# Side-chain replacements in an antibody Fv against an anticodon-binding domain

The antibody covered a helical surface, rich in acidic side chains interspersed with basic and aliphatic ones, on an aminoacyl-tRNA synthetase class I anticodon-binding domain-containing protein from Pseudomonadota.

Target sequence: MVLSCDSLFADKINYDEASAGKFLKNEIISPLEDVVDSLRESDWNQESISEALKSVCEKHEIGFGKIGQPIRIAVTGGTQSPSIDQTLILLDQETVVDRIDAAIEYIKENSNEET

Starting Fv: VH: QVQLVQSGAEVKKPGSSVKVSCKASGGTFKSEYDSWVRQAPGQGLEWMGWIAPSVGTTNYAQKFQGRVIITADESSNTAYMELNSLKSEDTAVYYCAKGYYRLTSLGTISSLYWFHIWGQGTMVTVSS VL: DIVLTQTPLSLPVSLGDQASISCRSSQSLLDSYGHNYLHWYLQKPGQSPKLLIYKASNRASGVPDRFSGSGSGTDFTLKISRVEAEDLGVYFCSQTFNIKAITFGAGTKLELK

This is the structural model for those sequences.
């Protein structure tokens, strides 16, 4: 499995519609906002990124896989990539944070909770 | 890495104005706002206002409306705070601070984050 | 404006004591996604304020685990499990829930008895 070169250099990520429909759900908004917060404060290395994500999972009492697919879709557009920490380290910190923020706004815009 | 360096101390007379600068160096994120907070001797922190240059939005605390002007020069990564009609009560250390913000899809600010970086402070003394 | 009330305003301690500082908000700081926009800063003598806790309960980078934040809505607490000399200074809570009017608590001075 190989990370797409397009996702490494793209200004904007196009989501796989089936994957986005399955994983980019309202329930993940709060964990993803915590991911953004934690990654902004993290040193940018694989160990620190992994610890930040683990801490969010512990806070929300969810498995690592619960945030893994949403983050993968946010930063690459799909669900095929190396482990999350390996995938994120290939991008700079600002790019990762910006792409996760964009996914959060995508979920909010497509949410039936907006009333 | 990112540092906020403020202009030097100033001594001013009542009725005059002061303009304090705050220059950011090092890497910065695009979605940052510049805030100004002051602290009179022996007192607490008092928010004055913020500017989000990339959005073109400013907000001022009600107490300073009409006396404070906050601006930014994006080309030099420098924010400014100007306080007019100075009084002795304006004697304080003036801090700049940076926080992040998040936008809605419509380009409006939806949330403001904490101040992750503070300048060293600028003492402004107002005395006759 | 959202008023933040800190208690106590002065907290005399001995080194090694536990310390607890309260911040009460006149309005809820909890958003619809479960986040509290309440932050804690420590200002050590002669220094600029520095971030300690963000969004009620998250320690900033480099902050020792003896510091913890808790609470939600209108009632928030900062705890120090064993006070060390470097913890002395003034603690401020701050809210960014109202983006048009950021406010601070009056501060709590942690000082030696």
């Amino acid at each position: 499995m190989v990370l797409s070169c397009d996702s490494l250099f793209a200004d904007k990520i196009n989501y796989d519609e089936a994957s986005a429909g399955k994983f980019l759900k309202n329930e993940i908004i709060s964990p993803l906002e915590d991911v953004v917060d934690s990654l902004r404060e993290s040193d940018w290395n694989q160990e620190s990124i992994s610890e930040a994500l683990k801490s969010v999972c512990e806070k929300h009492e969810i498995g690592f896989g619960k945030i893994g697919q949403p983050i993968r879709i946010a930063v690459t557009g799909g669900t095929q990539s190396p482990s999350i920490d390996q995938t994120l380290i290939l991008l700079d910190q600002e790019t990762v944070v910006d792409r996760i923020d964009a996914a959060i706004e995508y979920i909010k815009e497509n949410s039936n909770e907006e009333t | 890495q990112v540092q906020l360096v403020q202009s030097g101390a100033e001594v001013k007379k009542p009725g005059s104005s002061v303009k304090v600068s705050c220059k950011a160096s090092g890497g910065t994120f695009k979605s940052e706002y510049d805030s100004w907070v002051r602290q009179a001797p022996g007192q607490g922190l008092e928010w004055m206002g913020w500017i989000a240059p990339s959005v073109g939005t400013t907000n001022y605390a009600q107490k300073f409306q009409g006396r404070v002007i906050i601006t930014a020069d994006e080309s030099s990564n420098t924010a400014y705070m100007e306080l007019n009609s100075l009084k002795s009560e304006d004697t304080a250390v003036y801090y700049c601070a940076k926080g992040y913000y998040r936008l809605t899809s419509l380009g409006t600010i939806s949330s403001l984050y904490w101040f992750h970086i503070w300048g060293q402070g600028t003492m402004v003394t107002v005395s006759s | 404006d959202i008023v933040l009330t800190q208690t106590p305003l002065s907290l005399p301690v001995s080194l090694g004591d536990q310390a607890s500082i309260s911040c009460r908000s006149s309005q809820s700081l909890l958003d619809s996604y479960g986040h509290n926009y309440l932050h804690w800063y420590l200002q050590k003598p002669g220094q600029s304020p520095k971030l300690l806790i963000y969004k009620a309960s998250n320690r900033a980078s480099g902050v020792p685990d003896r510091f913890s934040g808790s609470g939600s809505g209108t009632d928030f607490t900062l705890k120090i499990s064993r006070v060390e000399a470097e913890d002395l200074g003034v603690y401020f809570c701050s809210q960014t829930f109202n983006i048009k009017a950021i406010t601070f608590g009056a501060g709590t001075k942690l000082e030696l008895k």

All structures and binding effects described here were computed, not measured. Heavy- and light-chain residues carry the prefixes H: and L:, target residues carry none, and numbering is sequential along each chain. Each candidate was made from and compared with the reference, the best design up to that point.

Initially, CDR-H1 lay against Gln93 and Glu94, while CDR-H3 reached Glu33, Asp37, Arg40, Asp101 and Glu109. The light chain covered the stretch from Ile29 to Glu41 and touched Lys108.

## 1. H:tryptophan 114 to valine

With valine replacing H:Trp114 in CDR-H3, the target was predicted to be engaged worse than by the reference. The indole had rested against Asp37, whereas the small branched side chain found no lasting contact. The pose shifted and H:Tyr113 lost Asp37 and Arg40, which new contacts elsewhere apparently did not offset.

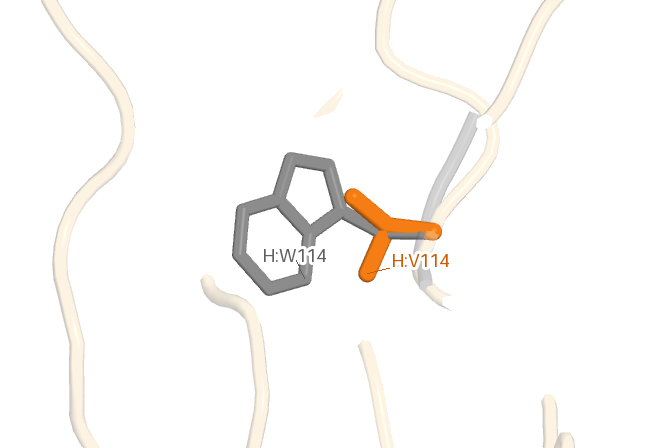
H:tryptophan 114 to valine, with the old binder overlaid on the new pose, the old side chain gray and the new orange; target residues, otherwise blue, were too distant to draw. Throughout, dashed lines are the polar contacts of just the one model drawn; the text counts only contacts that most of the models share.

## 2. L:tyrosine 33 to histidine

For the variant with histidine at L:33, the modelled strength of binding shrank. This CDR-L1 tyrosine had lain against Ile29 and Lys108, its backbone hydrogen-bonded to Ser30. A smaller, more polar ring may suit those aliphatic surfaces poorly, but the candidate could not be placed reliably, leaving the cause uncertain.

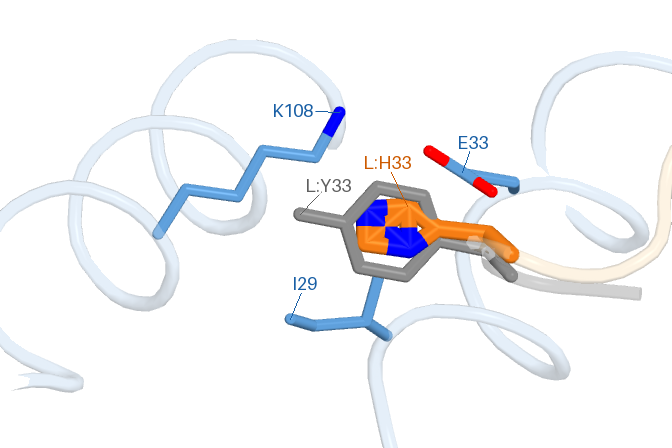
L:tyrosine 33 to histidine, with Ile29, Glu33 and Lys108.

## 3. H:tryptophan 114 to tyrosine

Tyrosine at H:114 was predicted to be roughly affinity-neutral and was not retained. It only grazed Asp37, and H:Tyr113 again lost its contacts. A new hydrogen bond from H:Ser110 to Glu105 and a salt bridge from L:Lys55 to Glu33 may have compensated.

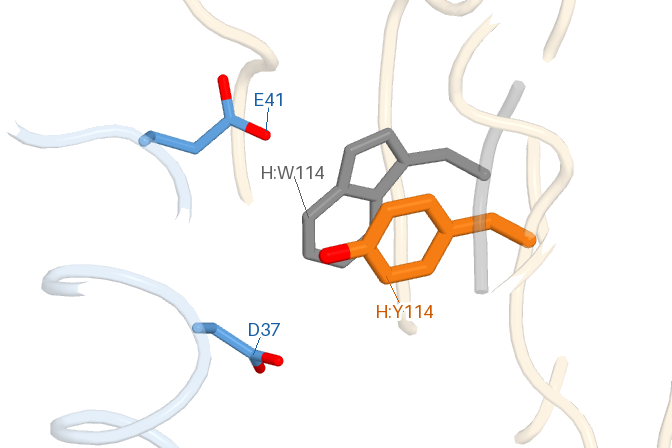
H:tryptophan 114 to tyrosine, with Asp37 and Glu41.

## 4. L:serine 61 to arginine

With arginine at L:61, the target was expected to be engaged about as well as by the reference, which stayed unchanged. The CDR-L2 serine had scarcely reached Glu41. Arginine hydrogen-bonded to the backbones of Glu41 and Ser42 and formed a salt bridge with Asp43. The cost of desolvating and ordering a flexible, charged side chain may have cancelled these gains.

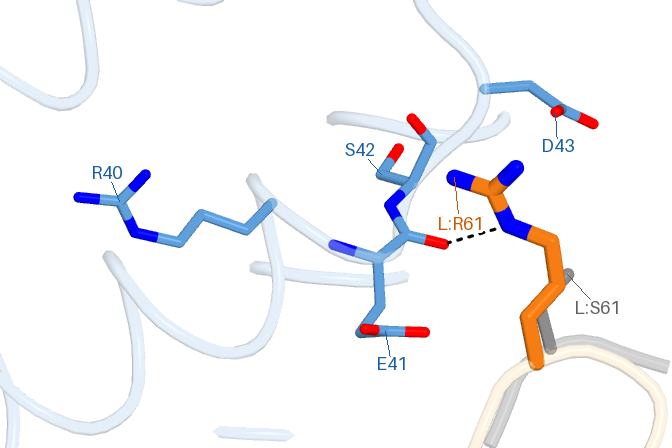
L:serine 61 to arginine, with Arg40, Glu41, Ser42 and Asp43.

## 5. H:threonine 104 to glutamate

For the variant with glutamate at H:104, predicted binding strength fell sharply. The CDR-H3 threonine had brushed Glu105, so the added carboxylate plausibly met repulsion from that acid. No dependable pose emerged to confirm this.

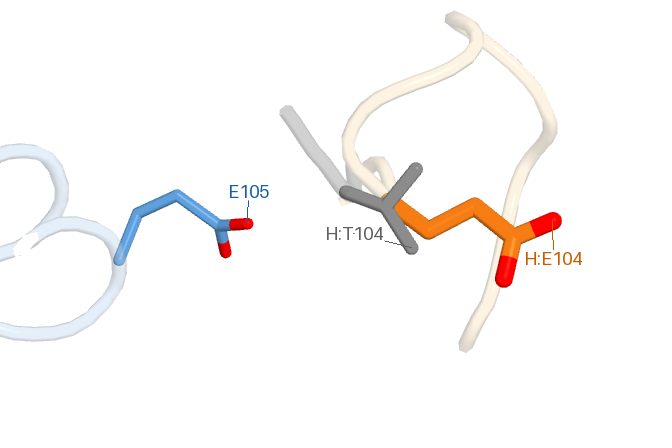
H:threonine 104 to glutamate, with Glu105.

## 6. H:serine 31 to lysine

Lysine at H:31 was computed to be affinity-enhancing, and this candidate became the reference. The CDR-H1 serine had had no stable partner, whereas lysine lay against Asp98 and formed a salt bridge with it. Its length and positive charge probably recruited this acid. H:Arg102 and H:Ser110 also gained polar contacts with Glu105, while H:Tyr113 lost its hydrogen bond to Asp37.

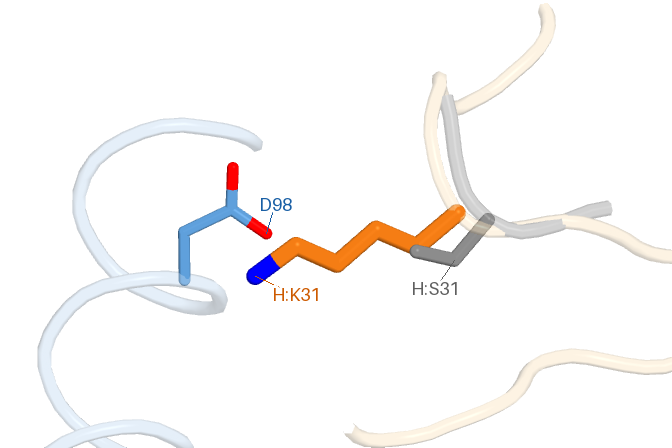
H:serine 31 to lysine, with Asp98.

## 7. H:tyrosine 113 to threonine

With threonine at H:113, the target was predicted to be engaged better than by the reference, and the replacement was carried forward. The tyrosine had by then only skimmed Asp37, Arg40 and Asp101, and threonine remained marginal to the first two. The benefit was therefore probably indirect, with the smaller residue letting its neighbours settle. H:Phe29 reached Val97, and H:Arg102 exchanged salt bridges with Glu33 and Glu105 for one with Asp37 and a hydrogen bond to the Glu33 backbone.

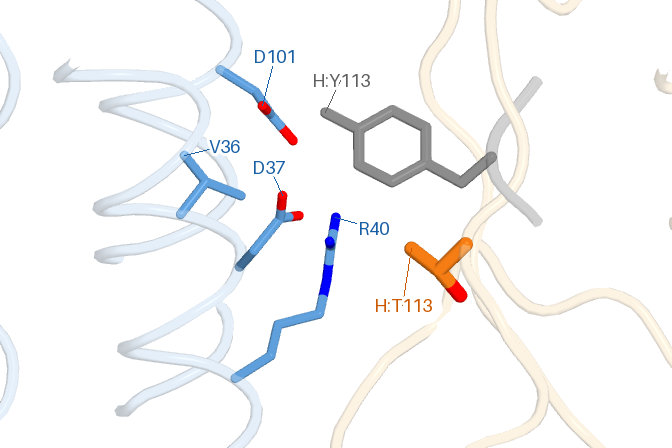
H:tyrosine 113 to threonine, with Val36, Asp37, Arg40 and Asp101.

## 8. H:phenylalanine 29 to serine

For the variant with serine at H:29, computed binding strength declined. The phenyl ring had nestled among Arg40, Gln93, Glu94 and Val97, while serine made only glancing contact with Arg40 and Glu94. This patch appeared to reward hydrophobic bulk, which can cover both the valine and the methylene groups of long polar side chains.

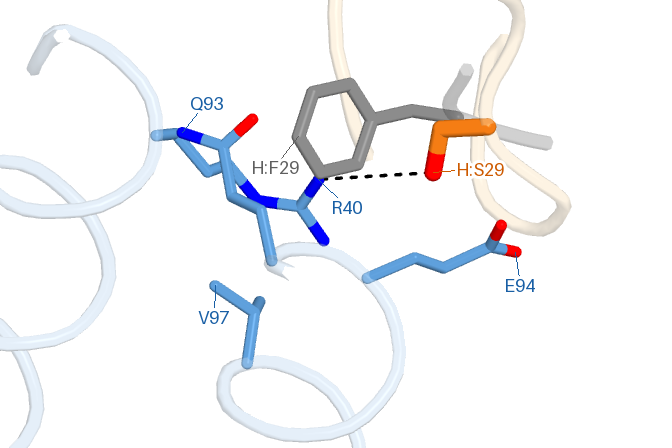
H:phenylalanine 29 to serine, with Arg40, Gln93, Glu94 and Val97.

## 9. L:serine 57 to threonine

Threonine at L:57 was modelled as essentially affinity-neutral and was not adopted. Neither residue touched the target consistently, so the extra methyl group presumably had little to act on. L:His35 lost a hydrogen bond to Ser30 without evident cost.

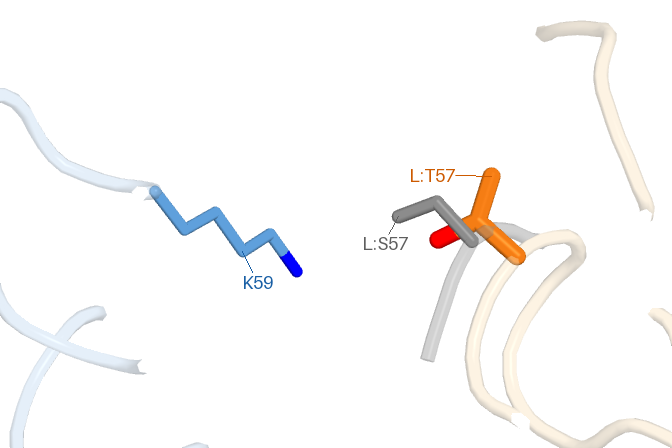
L:serine 57 to threonine, with Lys59.

## 10. H:tyrosine 100 to aspartate

With aspartate at H:100, predicted engagement about matched that of the reference, and tyrosine stayed. Aspartate preserved the packing against Arg40 and added a salt bridge, and H:Glu32 paired with the same arginine. However, H:Phe29, H:Lys30 and H:Arg102 lost packing against Val97, Glu94 and Glu33, respectively, suggesting an even trade.

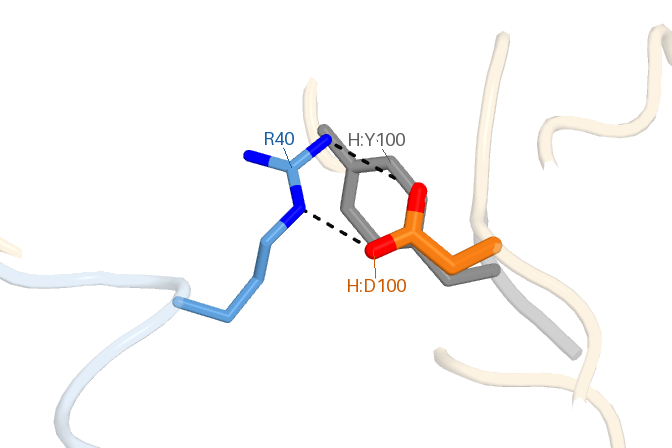
H:tyrosine 100 to aspartate, with Arg40.

## 11. H:tryptophan 114 to phenylalanine

For the variant with phenylalanine at H:114, the expected strength of binding shrank. The ring hardly met Asp37 or Glu41, H:Arg102 stopped packing against Asp101, and H:Ser105 lost its hydrogen bond to Glu109. Since tyrosine had been tolerated and valine had not, the position seemed to prefer a large aromatic side chain with a polar group, compatible with the nearby acids.

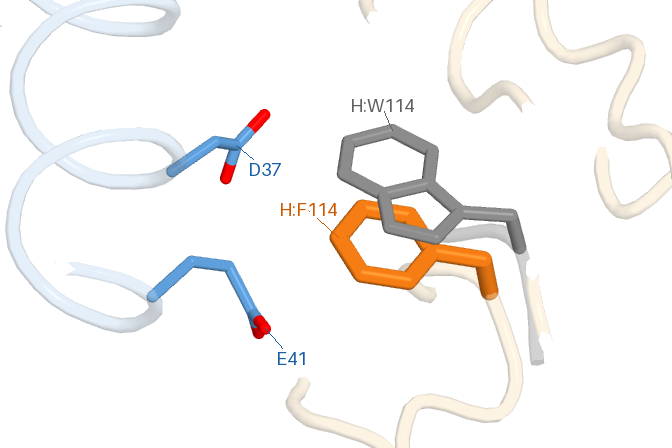
H:tryptophan 114 to phenylalanine, with Asp37 and Glu41.

## 12. L:histidine 35 to asparagine

Asparagine at L:35 was predicted to be affinity-reducing. The CDR-L1 histidine had both packed against and hydrogen-bonded to Ser30 and Glu33. Asparagine kept only the bond to Glu33, and L:Tyr33 lost its backbone bond to Ser30. The amide apparently reproduced some of the imidazole's polarity but not its fit.

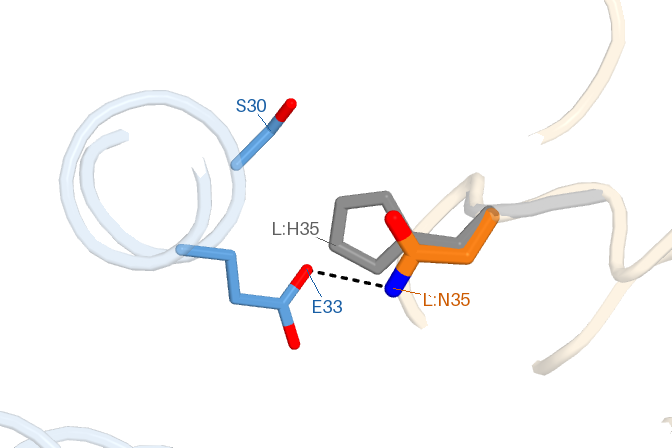
L:histidine 35 to asparagine, with Ser30 and Glu33 and the old binder overlaid on the new pose.

## 13. L:asparagine 58 to tryptophan

With tryptophan at L:58, the modelled target was engaged better than by the reference, and the replacement was kept. Asparagine had only just reached Lys59, whereas the indole spread across Asp34, Ser55, Val56 and Lys59. Neighbouring L:Ser57 also gained a hydrogen bond to Lys59. The improvement probably came from burying helical surface that CDR-L2 had left largely uncovered.

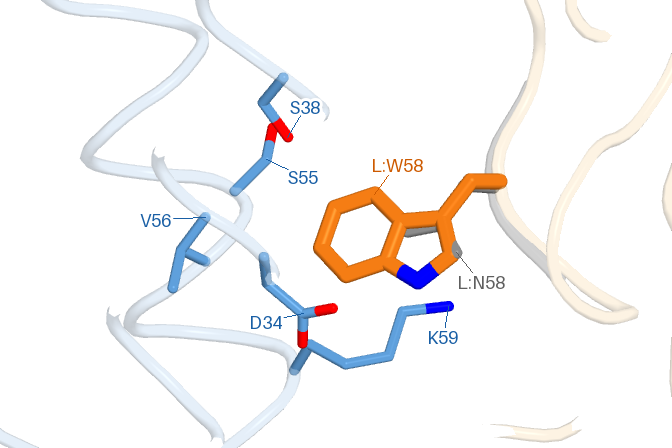
L:asparagine 58 to tryptophan, with Asp34, Ser38, Ser55, Val56 and Lys59.

## 14. L:tyrosine 33 to methionine

For the variant with methionine at L:33, predicted binding strength persisted at about the same level, and the reference stood. Methionine gave up Lys108 but lay against Ile29 and Ser30 and kept the backbone hydrogen bond. Elsewhere, H:Lys31 took over the Asp101 salt bridge from H:Arg102. Taken with the histidine result, this suggested that hydrophobicity mattered more here than aromaticity.

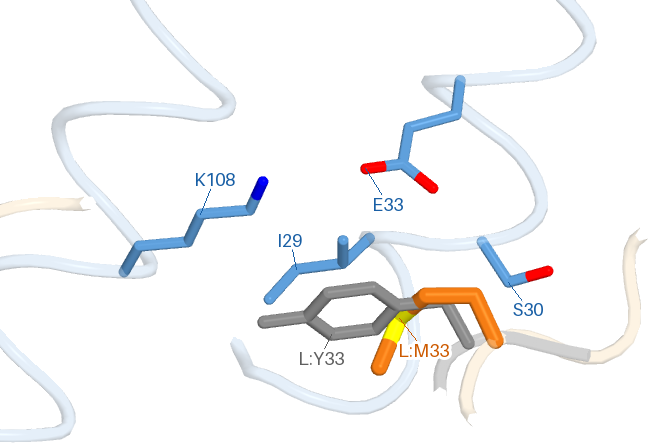
L:tyrosine 33 to methionine, with Ile29, Ser30, Glu33 and Lys108.

## 15. H:tyrosine 100 to phenylalanine

Phenylalanine at H:100 was computed to be about affinity-neutral and was not carried forward. Both rings rested against Arg40, implying that the hydroxyl was dispensable. A new hydrogen bond from H:Trp114 to Glu41 brought no clear advantage.

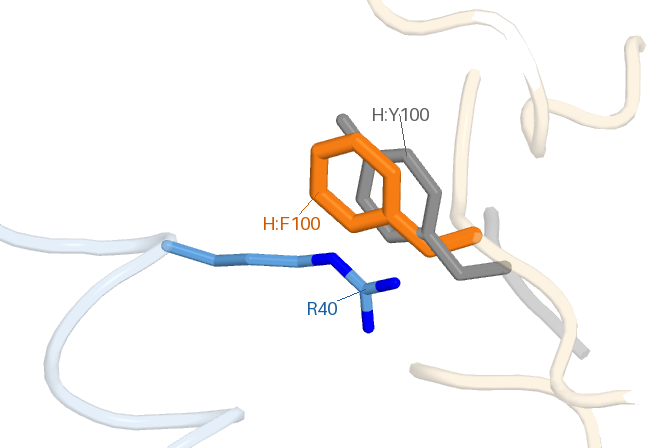
H:tyrosine 100 to phenylalanine, with Arg40.

## Final design and preferences of the target

The best design was candidate 13, which combined H:serine 31 to lysine, H:tyrosine 113 to threonine and L:asparagine 58 to tryptophan. It was predicted to bind far better than the starting Fv, with a confidently modelled interface.

Final Fv: VH: QVQLVQSGAEVKKPGSSVKVSCKASGGTFKKEYDSWVRQAPGQGLEWMGWIAPSVGTTNYAQKFQGRVIITADESSNTAYMELNSLKSEDTAVYYCAKGYYRLTSLGTISSLTWFHIWGQGTMVTVSS VL: DIVLTQTPLSLPVSLGDQASISCRSSQSLLDSYGHNYLHWYLQKPGQSPKLLIYKASWRASGVPDRFSGSGSGTDFTLKISRVEAEDLGVYFCSQTFNIKAITFGAGTKLELK

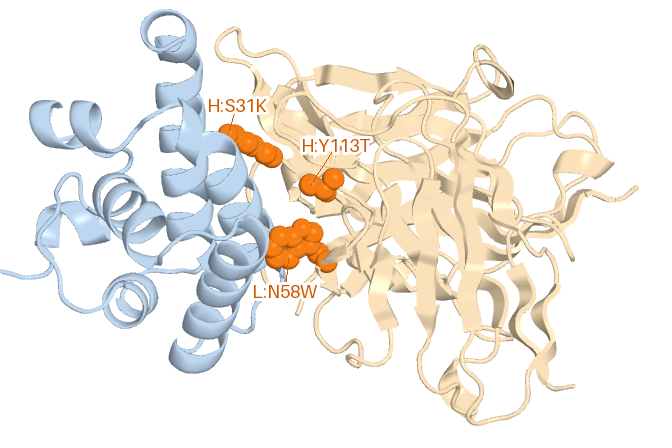
The final complex, with the target pale blue, the binder pale orange and side chains that differ from the start as orange spheres.

The predictions favored broad side chains against the helices: phenylalanine at H:29 near Val97, tryptophan at L:58 near Val56, and tryptophan or tyrosine at H:114 beside Asp37. Around Ile29, Ser30 and Glu33, they favored tyrosine or methionine at L:33 and histidine at L:35. H:113 did better with compact threonine, while H:100 met Arg40 about equally well with tyrosine, phenylalanine or aspartate.

Positive charge complemented the acids, with H:Arg102 pairing with Asp37 and Asp101 and L:Lys55 with Asp34 and Asp37, although neither position was varied. Lysine was favored at H:31, though its Asp98 bridge was not among the final model's steady contacts, and added salt bridges at L:61 and H:100 gave no net gain. The predictions argued against glutamate at H:104 beside Glu105, valine or phenylalanine at H:114, histidine at L:33, and small polar residues in place of the rings at H:29 and L:35.